# A nanobody and its mutants against a probable Fe(2+)-trafficking protein

The starting design is a nanobody that sits with all three CDRs against the helices and adjoining loops of its target, a probable Fe(2+)-trafficking protein from Pseudomonadota. Nothing here was measured: the structures and the effects on binding are all computed predictions.

Target sequence: MGRIVNCIKLKRELAGLDNIPYPGLLGERIFNNVSKEAWQEWINIQTRLINENRLNLADQKSREFLKNKMETFLFEDQNIEIDGYTPLSND

Starting nanobody: QVQLVESGGGMVQPGGSLRLSCAASGFTSLTDFMSWVRRAPGKGPEWVSYINIENGATIYADSVKGRFTISRDNAKNTLYLQMNSLKPEDTALYYCARINPYRSDGAAYWGQGTQVTVSS

Predicted starting complex, target first:
């Protein structure tokens, strides 16, 4: 039924994801540590970031941008910066 | 294991409509996007639309906004592109693609394409 995780983002025991979101260590870290609720918040932010930055998902830099924003949002206990706009110029 | 098969292309006059289909099989990751990409004669690939598999959110290239609609039938695992008000510049080979936005290797799977020709 629903599995429970200690959600690192929301700091509570909450329903976890039903499946690992993608293969690899980061996907497993998300599965084990991020609630369904926090993940849904990220998915909404992801859509906004793609629209506002006109990201071409076939482009590696666009994928790296999204991955970095996801990691920051989920694991660094900071809000996503407002900006859809800050990103690739930082590195 | 993942297969994408496009269909529904053809010849239409300017102003006409077509509906493309993409039958998908194999596992679908919830983090994936499905996409339509087109390649016009003598040009490189152009993204037409994305749909987020998880929440159904859609994104369109400016050149097709208001004319094309991407959609997905979850029960049939089929992606659609409704194309209205077609113009000669929409003539292209249209591909269905499946992309995981978090993998370094990008789009992993493409179909063979279906031809759309818009001409008088």
């Amino acid at each position: 039924m629903g599995r429970i995780v200690n959600c690192i983002k929301l700091k509570r025991e909450l329903a976890g994801l039903d499946n690992i979101p993608y293969p690899g260590l980061l996907g497993e870290r998300i599965f084990n540590n991020v609630s369904k609720e926090a993940w849904q918040e990220w998915i909404n932010i992801q859509t906004r970031l793609i629209n506002e930055n006109r990201l071409n998902l076939a482009d590696q830099k666009s994928r790296e941008f999204l991955k970095n924003k996801m990691e920051t949002f989920l694991f660094e206990d900071q809000n996503i910066e407002i900006d859809g706009y800050t990103p690739l110029s930082n590195d | 294991q993942v297969q994408l098969v496009e269909s529904g292309g053809g010849m239409v006059q300017p102003g006409g409509s077509l509906r493309l289909s993409c039958a998908a099989s194999g596992f679908t990751s919830l983090t994936d996007f499905m996409s339509w990409v087109r390649r016009a004669p003598g040009k490189g690939p152009e993204w037409v639309s994305y749909i987020n598999i998880e929440n159904g959110a859609t994104i369109y290239a400016d050149s097709v906004k208001g004319r094309f609609t991407i959609s997905r039938d979850n029960a049939k695992n089929t992606l659609y592109l409704q194309m209205n008000s077609l113009k000669p510049e929409d003539t292209a080979l249209y591909y269905c693609a499946r992309i995981n936005p978090y993998r370094s290797d990008g789009a992993a799977y493409w179909g063979q394409g279906t031809q759309v020709t818009v001409s008088s």

Numbering runs sequentially along each chain, without an antibody scheme. In CDR1, Ser29 and Thr31 hydrogen-bond to the backbone of target Pro21. The binder's Phe33, Tyr50 and Ile99 gather around target Leu57, with framework Trp47 alongside at target Asn56 and Ala58. In CDR2, Glu54 hydrogen-bonds to target Trp39, and Ile59 rests on target Ile50 and Asn51. CDR3 places Tyr102 among target Tyr22, Trp42, Leu66, Lys67 and Met70, while its backbone hydrogen-bonds to target Arg63. Each mutant is made from the best nanobody so far, the parent, and compared with it.

1. Asn55 to Tyr leaves the score about level, and the parent stays. This CDR2 asparagine only grazes target Ile43 and Asn44, whereas the ring lies against target Trp39, Gln40 and Ile43. Next door, however, binder Glu54 loses its hydrogen bond to Trp39, so the added packing may simply offset a lost polar contact.

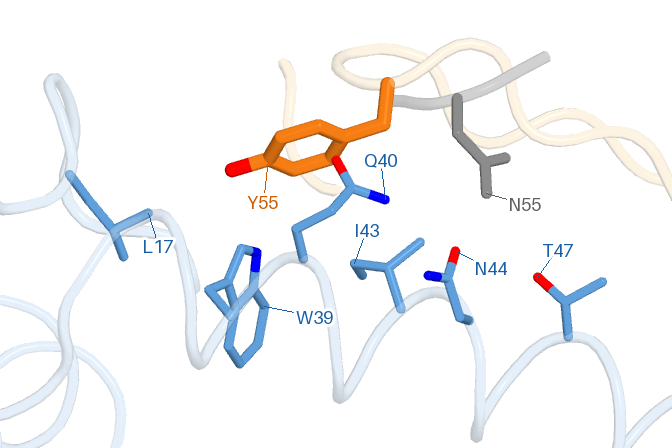
Asn55 to Tyr, with the old side chain gray, the new one orange, and target residues including Trp39, Gln40 and Ile43 blue. Here and below, any dashes link polar atoms that lie close in one sampled model; the text goes by what most predictions agree on, which may be fewer bonds.

2. Thr31 to Ile with Tyr50 to Pro is a predicted loss. In the parent, these residues hydrogen-bond to the target backbone at Pro21 and Leu57, respectively. The mutant cannot be placed reliably, so its contacts are unknown. Both hydroxyls are gone and proline could distort the strand leading into CDR2, but neither mutation can be singled out.

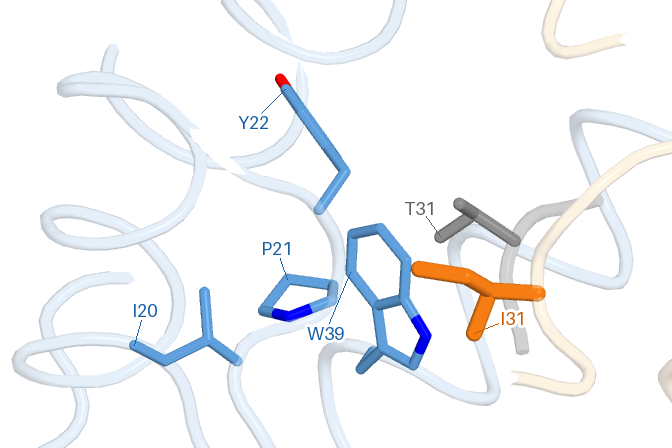
Thr31 to Ile, overlaid on the parent's pose near target Pro21, Tyr22 and Trp39.

3. Leu30 to Ile is superior by the score and becomes the parent. The CDR1 leucine has no steady partner, and isoleucine merely brushes target Asn19. Further off, the backbone of binder Tyr102 gains a hydrogen bond to target Tyr22, and binder Ala107 meets target Arg63. The local contact explains little; perhaps branching closer to the backbone adjusts how the nanobody sits.

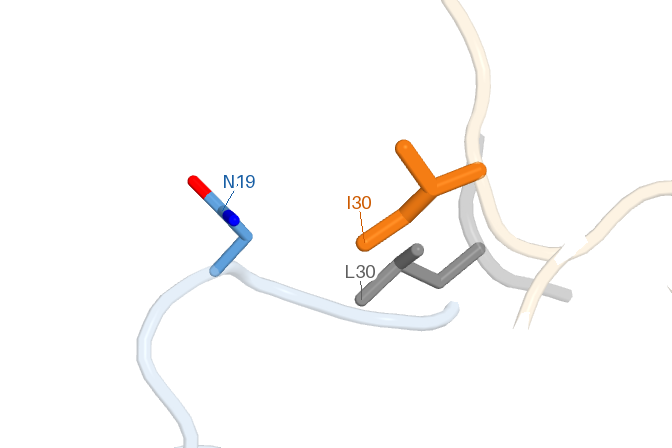
Leu30 to Ile beside target Asn19.

4. Pro101 to Leu with Ala107 to Gly is inferior by the score. In the parent's CDR3, the proline lightly touches target Gln46, Arg63 and Leu66, and the alanine rests on Arg63. No dependable pose emerges for the mutant. Both mutations allow more backbone freedom, which could loosen the loop, although their effects cannot be separated.

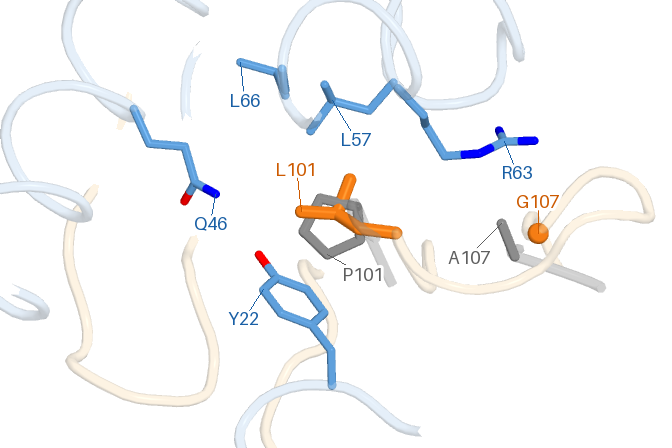
Pro101 to Leu and Ala107 to Gly, with target Gln46, Arg63 and Leu66.

5. Tyr102 to Trp brings a large predicted loss. The tyrosine nestles against target Tyr22, Trp39 and Met70 and hydrogen-bonds to target Trp42 and Gln46. With tryptophan, the binding mode becomes uncertain. The indole is probably too bulky for this site, and it cannot present a polar group as tyrosine does.

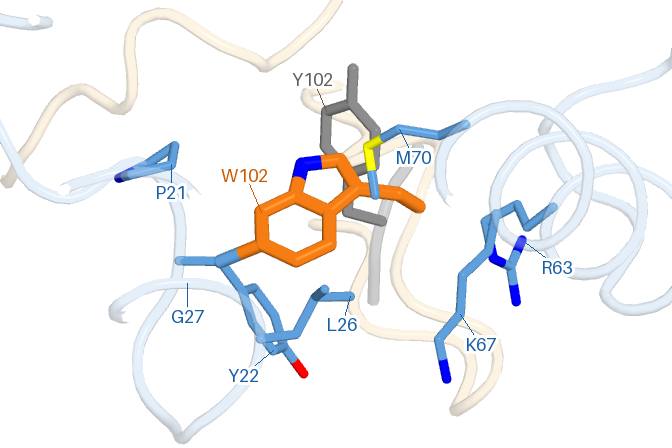
Tyr102 to Trp, with target Tyr22, Lys67 and Met70.

6. Glu54 to Asp gives a predicted loss. Glutamate reaches from CDR2 to accept a hydrogen bond from target Trp39, while the aspartate mutant has no trustworthy placement. Since the charge is unchanged, the likely issue is reach: aspartate is one methylene shorter.

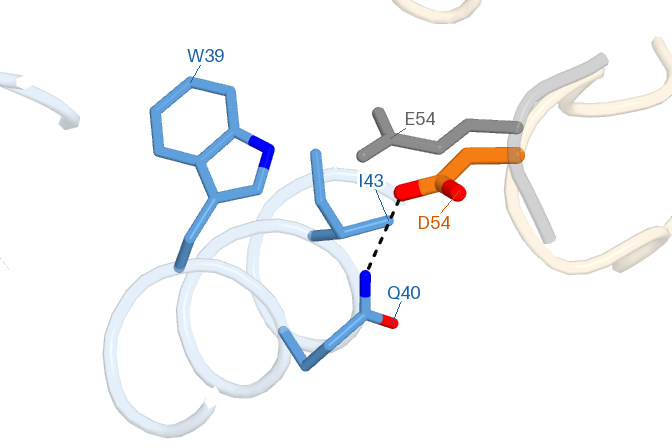
Glu54 to Asp near target Trp39, Gln40 and Ile43.

7. Ala108 to Val yields a predicted gain and is carried forward with Ile30. This CDR3 alanine makes no consistent contact, but valine reaches target Ala58. The extra methyl groups plausibly fill a small nonpolar gap beside the target loop that carries Leu57.

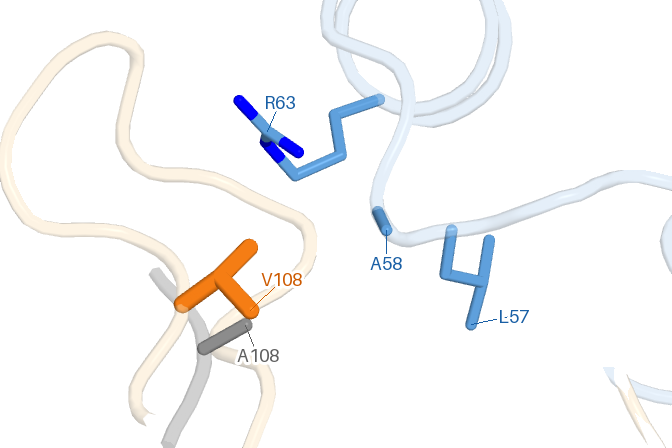
Ala108 to Val beside target Leu57, Ala58 and Arg63.

8. Tyr102 to His is inferior to this new parent by the score. Histidine keeps the packing on target Tyr22 and Met70 and the hydrogen bond to target Gln46. It gives up target Trp39, Trp42 and Lys67, including the Trp42 hydrogen bond. The smaller ring appears to do only part of tyrosine's job.

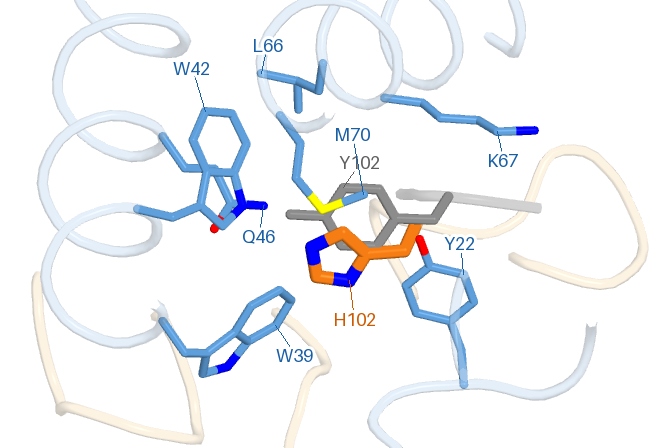
Tyr102 to His among target Tyr22, Trp42, Gln46 and Met70.

9. Ile99 to Lys produces a large predicted loss. The isoleucine, at the start of CDR3, presses against target Leu57; with lysine, the model finds no convincing arrangement. Bringing a charge into this hydrophobic contact would probably carry a heavy desolvation cost.

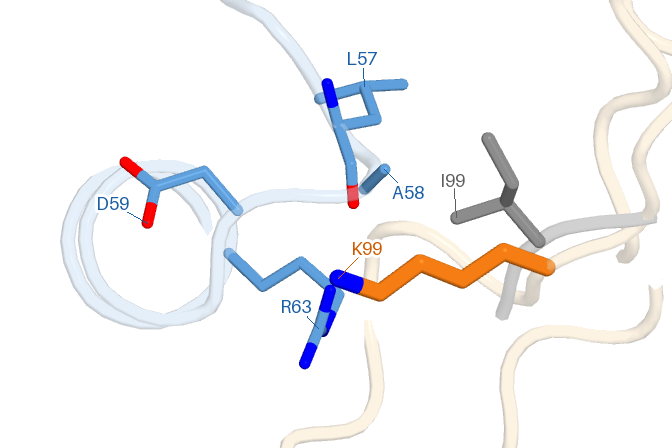
Ile99 to Lys, superposed on the parent's pose near target Leu57, Ala58, Asp59 and Arg63.

10. Tyr102 to Phe is a predicted loss. The ring still lies against target Tyr22, Lys67 and Met70, but the hydrogen bonds to target Trp42 and Gln46 disappear, as does packing on both target tryptophans. The backbone of binder Arg103 also lets go of target Arg63. Only a hydroxyl has been removed, which suggests that it helps seat the whole ring.

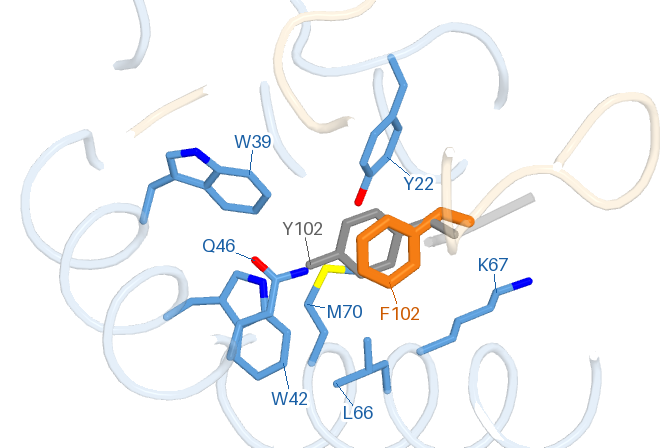
Tyr102 to Phe among target Tyr22, Trp42, Gln46, Lys67 and Met70.

11. With Tyr102 to Asn, the mutant is far inferior by the score. Tyrosine's packing and hydrogen bonds give way to a complex too uncertain to interpret. Asparagine can form hydrogen bonds, but it presumably lacks both the length to reach the same partners and the ring to fill the site.

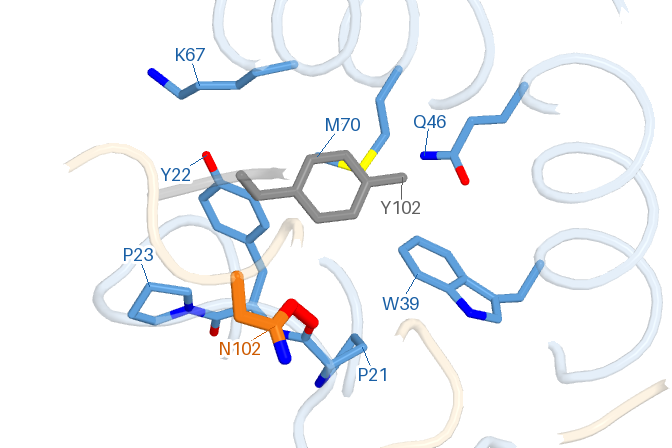
Tyr102 to Asn, with target Tyr22, Trp39, Gln46 and Met70.

12. Arg103 to Lys is essentially neutral by the score, and arginine is retained. Either residue hydrogen-bonds to target Arg63 through its backbone, which may be why exchanging one long, positive side chain for another matters so little.

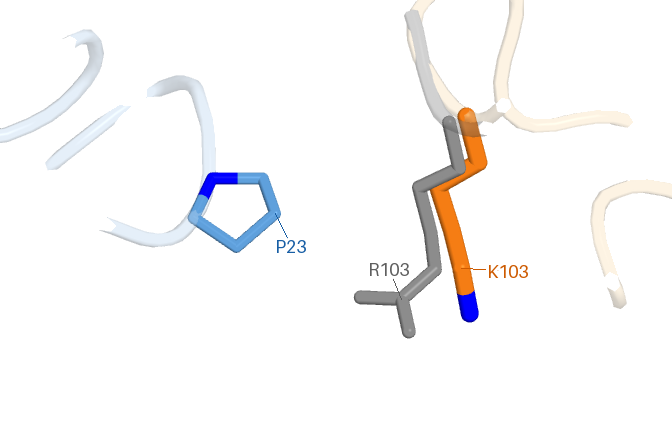
Arg103 to Lys near target Pro23.

13. Val108 to Leu results in a predicted loss. Leucine still contacts target Ala58, but neighboring binder Ala107 comes away from target Arg63. Given that valine outranks alanine too, the space seems to suit an intermediate size, with leucine perhaps nudging the loop outward.

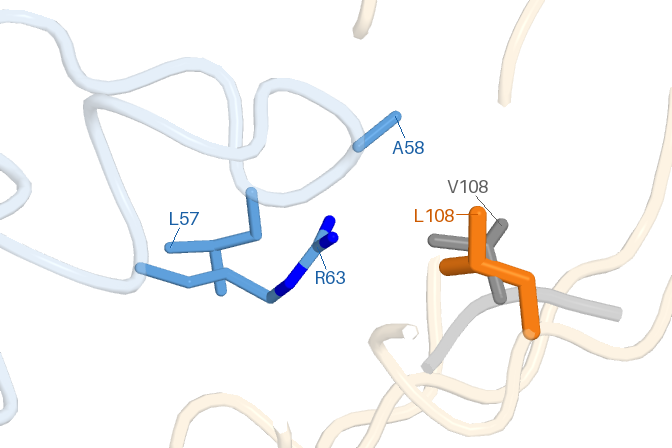
Val108 to Leu beside target Leu57, Ala58 and Arg63.

14. Ile59 to Glu with Arg103 to Tyr is far inferior by the score. The nanobody adopts a different pose. Where its Ile59 covered target Thr47, Ile50 and Asn51, glutamate finds no lasting contact, and its Tyr103 only skims target Ile43, without the backbone bond to target Arg63. Putting a charge on a packing surface is a plausible cause, but either mutation could drive the shift.

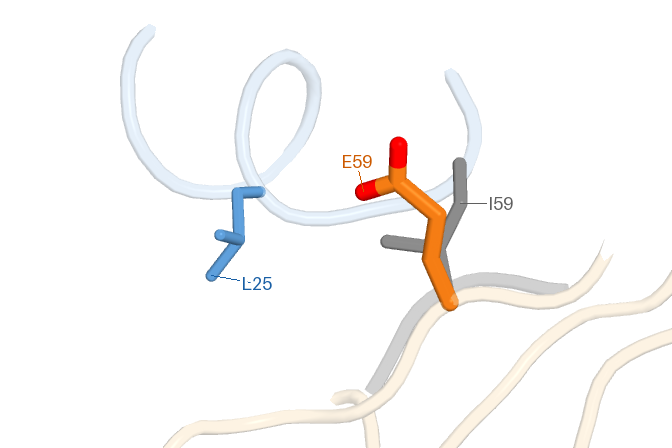
Ile59 to Glu, with the parent laid onto the mutant's pose and target Leu25 drawn.

15. Ala107 to Glu gives a predicted loss. One might expect a salt bridge with target Arg63, against which the alanine rests, but glutamate holds no steady contact at all. A new backbone hydrogen bond from binder Ser104 to target Gln60 does not make up the difference. Close approach by a small side chain may matter more here than complementary charge.

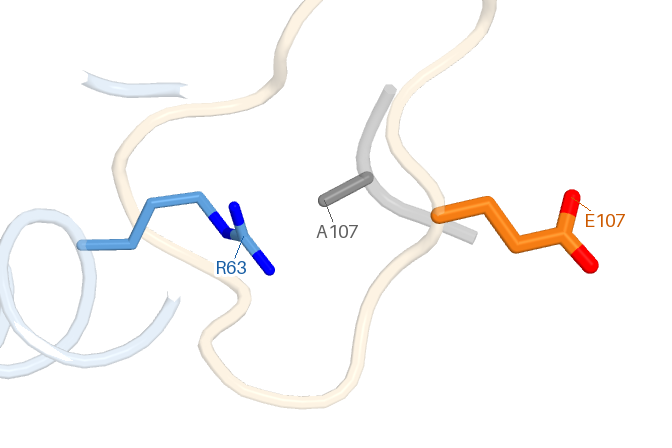
Ala107 to Glu beside target Arg63.

16. Pairing Thr31 to Ile with Val108 to Gln causes a large predicted loss. The mutant's position on the target is unresolved. Isoleucine lacks the hydroxyl that threonine can offer to the backbone of target Pro21, and glutamine puts a longer, polar group where valine met target Ala58. Both mutants containing Ile31 fare poorly, but neither tests it alone.

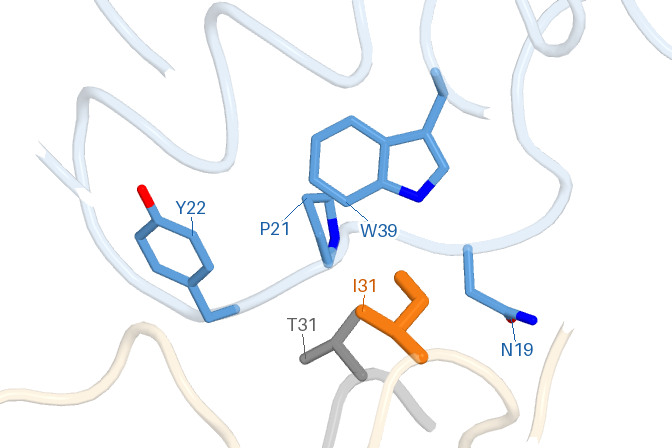
Thr31 to Ile, with target Asn19, Pro21, Tyr22 and Trp39.

17. Tyr102 to Asn with Ala107 to Arg is far inferior by the score. The parent's contacts around target Trp42 and Arg63 cannot be followed, as no reliable complex is modelled. Asn102 alone already gives a large predicted loss, so any repulsion between the new arginine and target Arg63 remains conjecture.

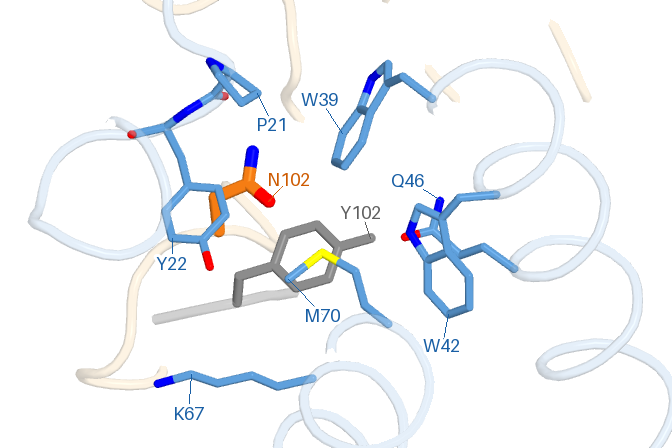
Tyr102 to Asn, overlaid on the parent's pose among target Tyr22, Trp42, Gln46 and Met70.

18. Ile99 to Val leads to a large predicted loss. Valine still touches target Leu57, but binder Glu54 loses its bond to target Trp39 and binder Ala107 leaves target Arg63, while binder Ser104 picks up target Glu64. The local contact does not explain so large an effect. Isoleucine's full nonpolar bulk may set the seating of the wider interface.

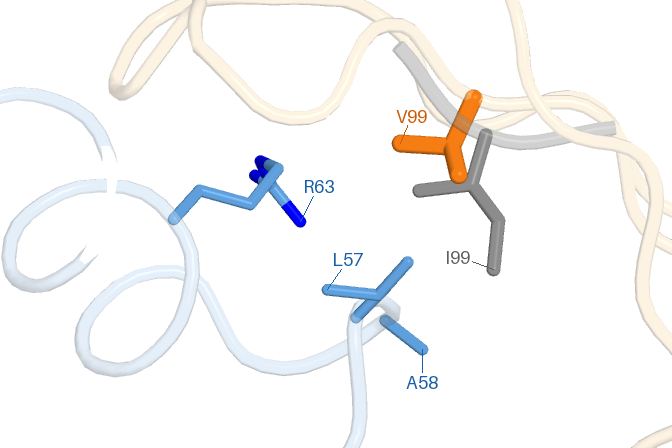
Ile99 to Val beside target Leu57, Ala58 and Arg63.

19. Ser29 to Tyr with Tyr50 to Asp is superior by the score, and both are kept. Serine only grazes target Pro21 in the parent, whereas the new ring spreads over target Pro21, Tyr22 and Pro23, and binder Ile30 now engages target Leu17, Pro21 and Trp39. Asp50 retains only glancing contact, giving up tyrosine's packing on target Ile50 and Leu57 and its bonds to the target backbone at Leu55 and Leu57. Binder Ile59 also leaves target Thr47, and binder Arg103 loses its bond to target Arg63. Aromatic rings pack well on prolines, so CDR1 may outweigh these costs, but neither mutation is tested alone.

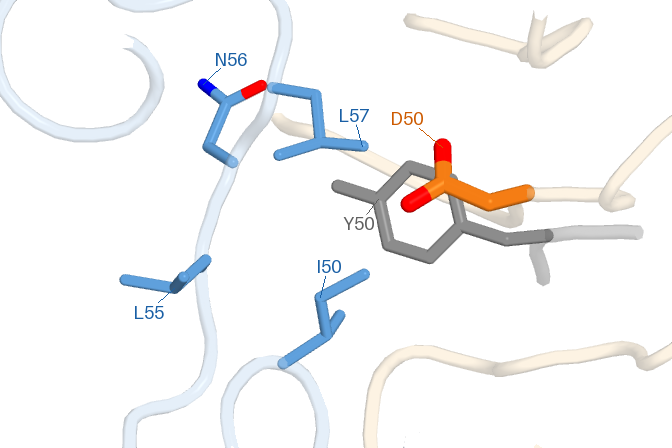
Tyr50 to Asp near target Ile50, Leu55, Asn56 and Leu57.

The best design overall is mutant 19, which carries Ser29 to Tyr, Leu30 to Ile, Tyr50 to Asp and Ala108 to Val. It represents a large predicted gain over the start, and its interface is modelled with moderate confidence.

Final nanobody: QVQLVESGGGMVQPGGSLRLSCAASGFTYITDFMSWVRRAPGKGPEWVSDINIENGATIYADSVKGRFTISRDNAKNTLYLQMNSLKPEDTALYYCARINPYRSDGAVYWGQGTQVTVSS

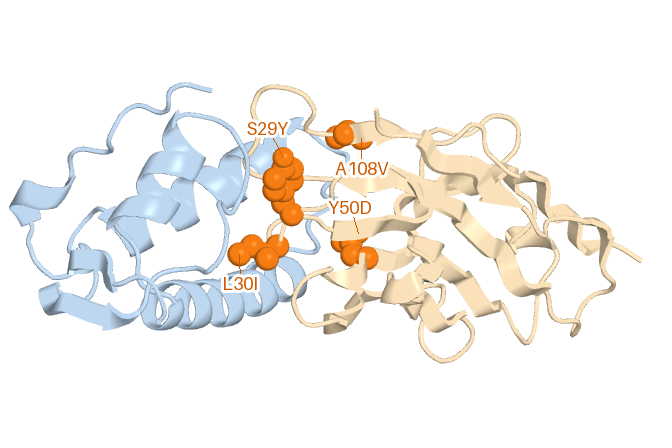
The whole final complex, with the target pale blue, the binder pale orange and the side chains that differ from the start as orange spheres.

Against this target, the predictions favor a binder anchored by two CDR3 residues. Tyr102 combines aromatic packing with hydrogen bonds to target Trp42 and Gln46, and outranks every replacement tried. Ile99 supplies a nonpolar fit against target Leu57, where neither valine nor lysine will do. Around them, the models prefer a small alanine at binder position 107 and a compact valine at 108, both finally resting on target Arg63, and glutamate's reach at 54 toward target Trp39. Binder position 103 accepts arginine or lysine.

In CDR1, the predictions favor isoleucine at 30. With less certainty, because the evidence comes from paired mutations, they also favor the binder's Tyr29 and Thr31 along the target's Pro21 loop and a nonpolar Ile59 against target Ile50, while binder position 50 can do without its ring, at least alongside Tyr29. They argue against lysine at 99, glutamate at 107, a longer side chain at 108, and assuming that a conservative swap is harmless where the fit is already close.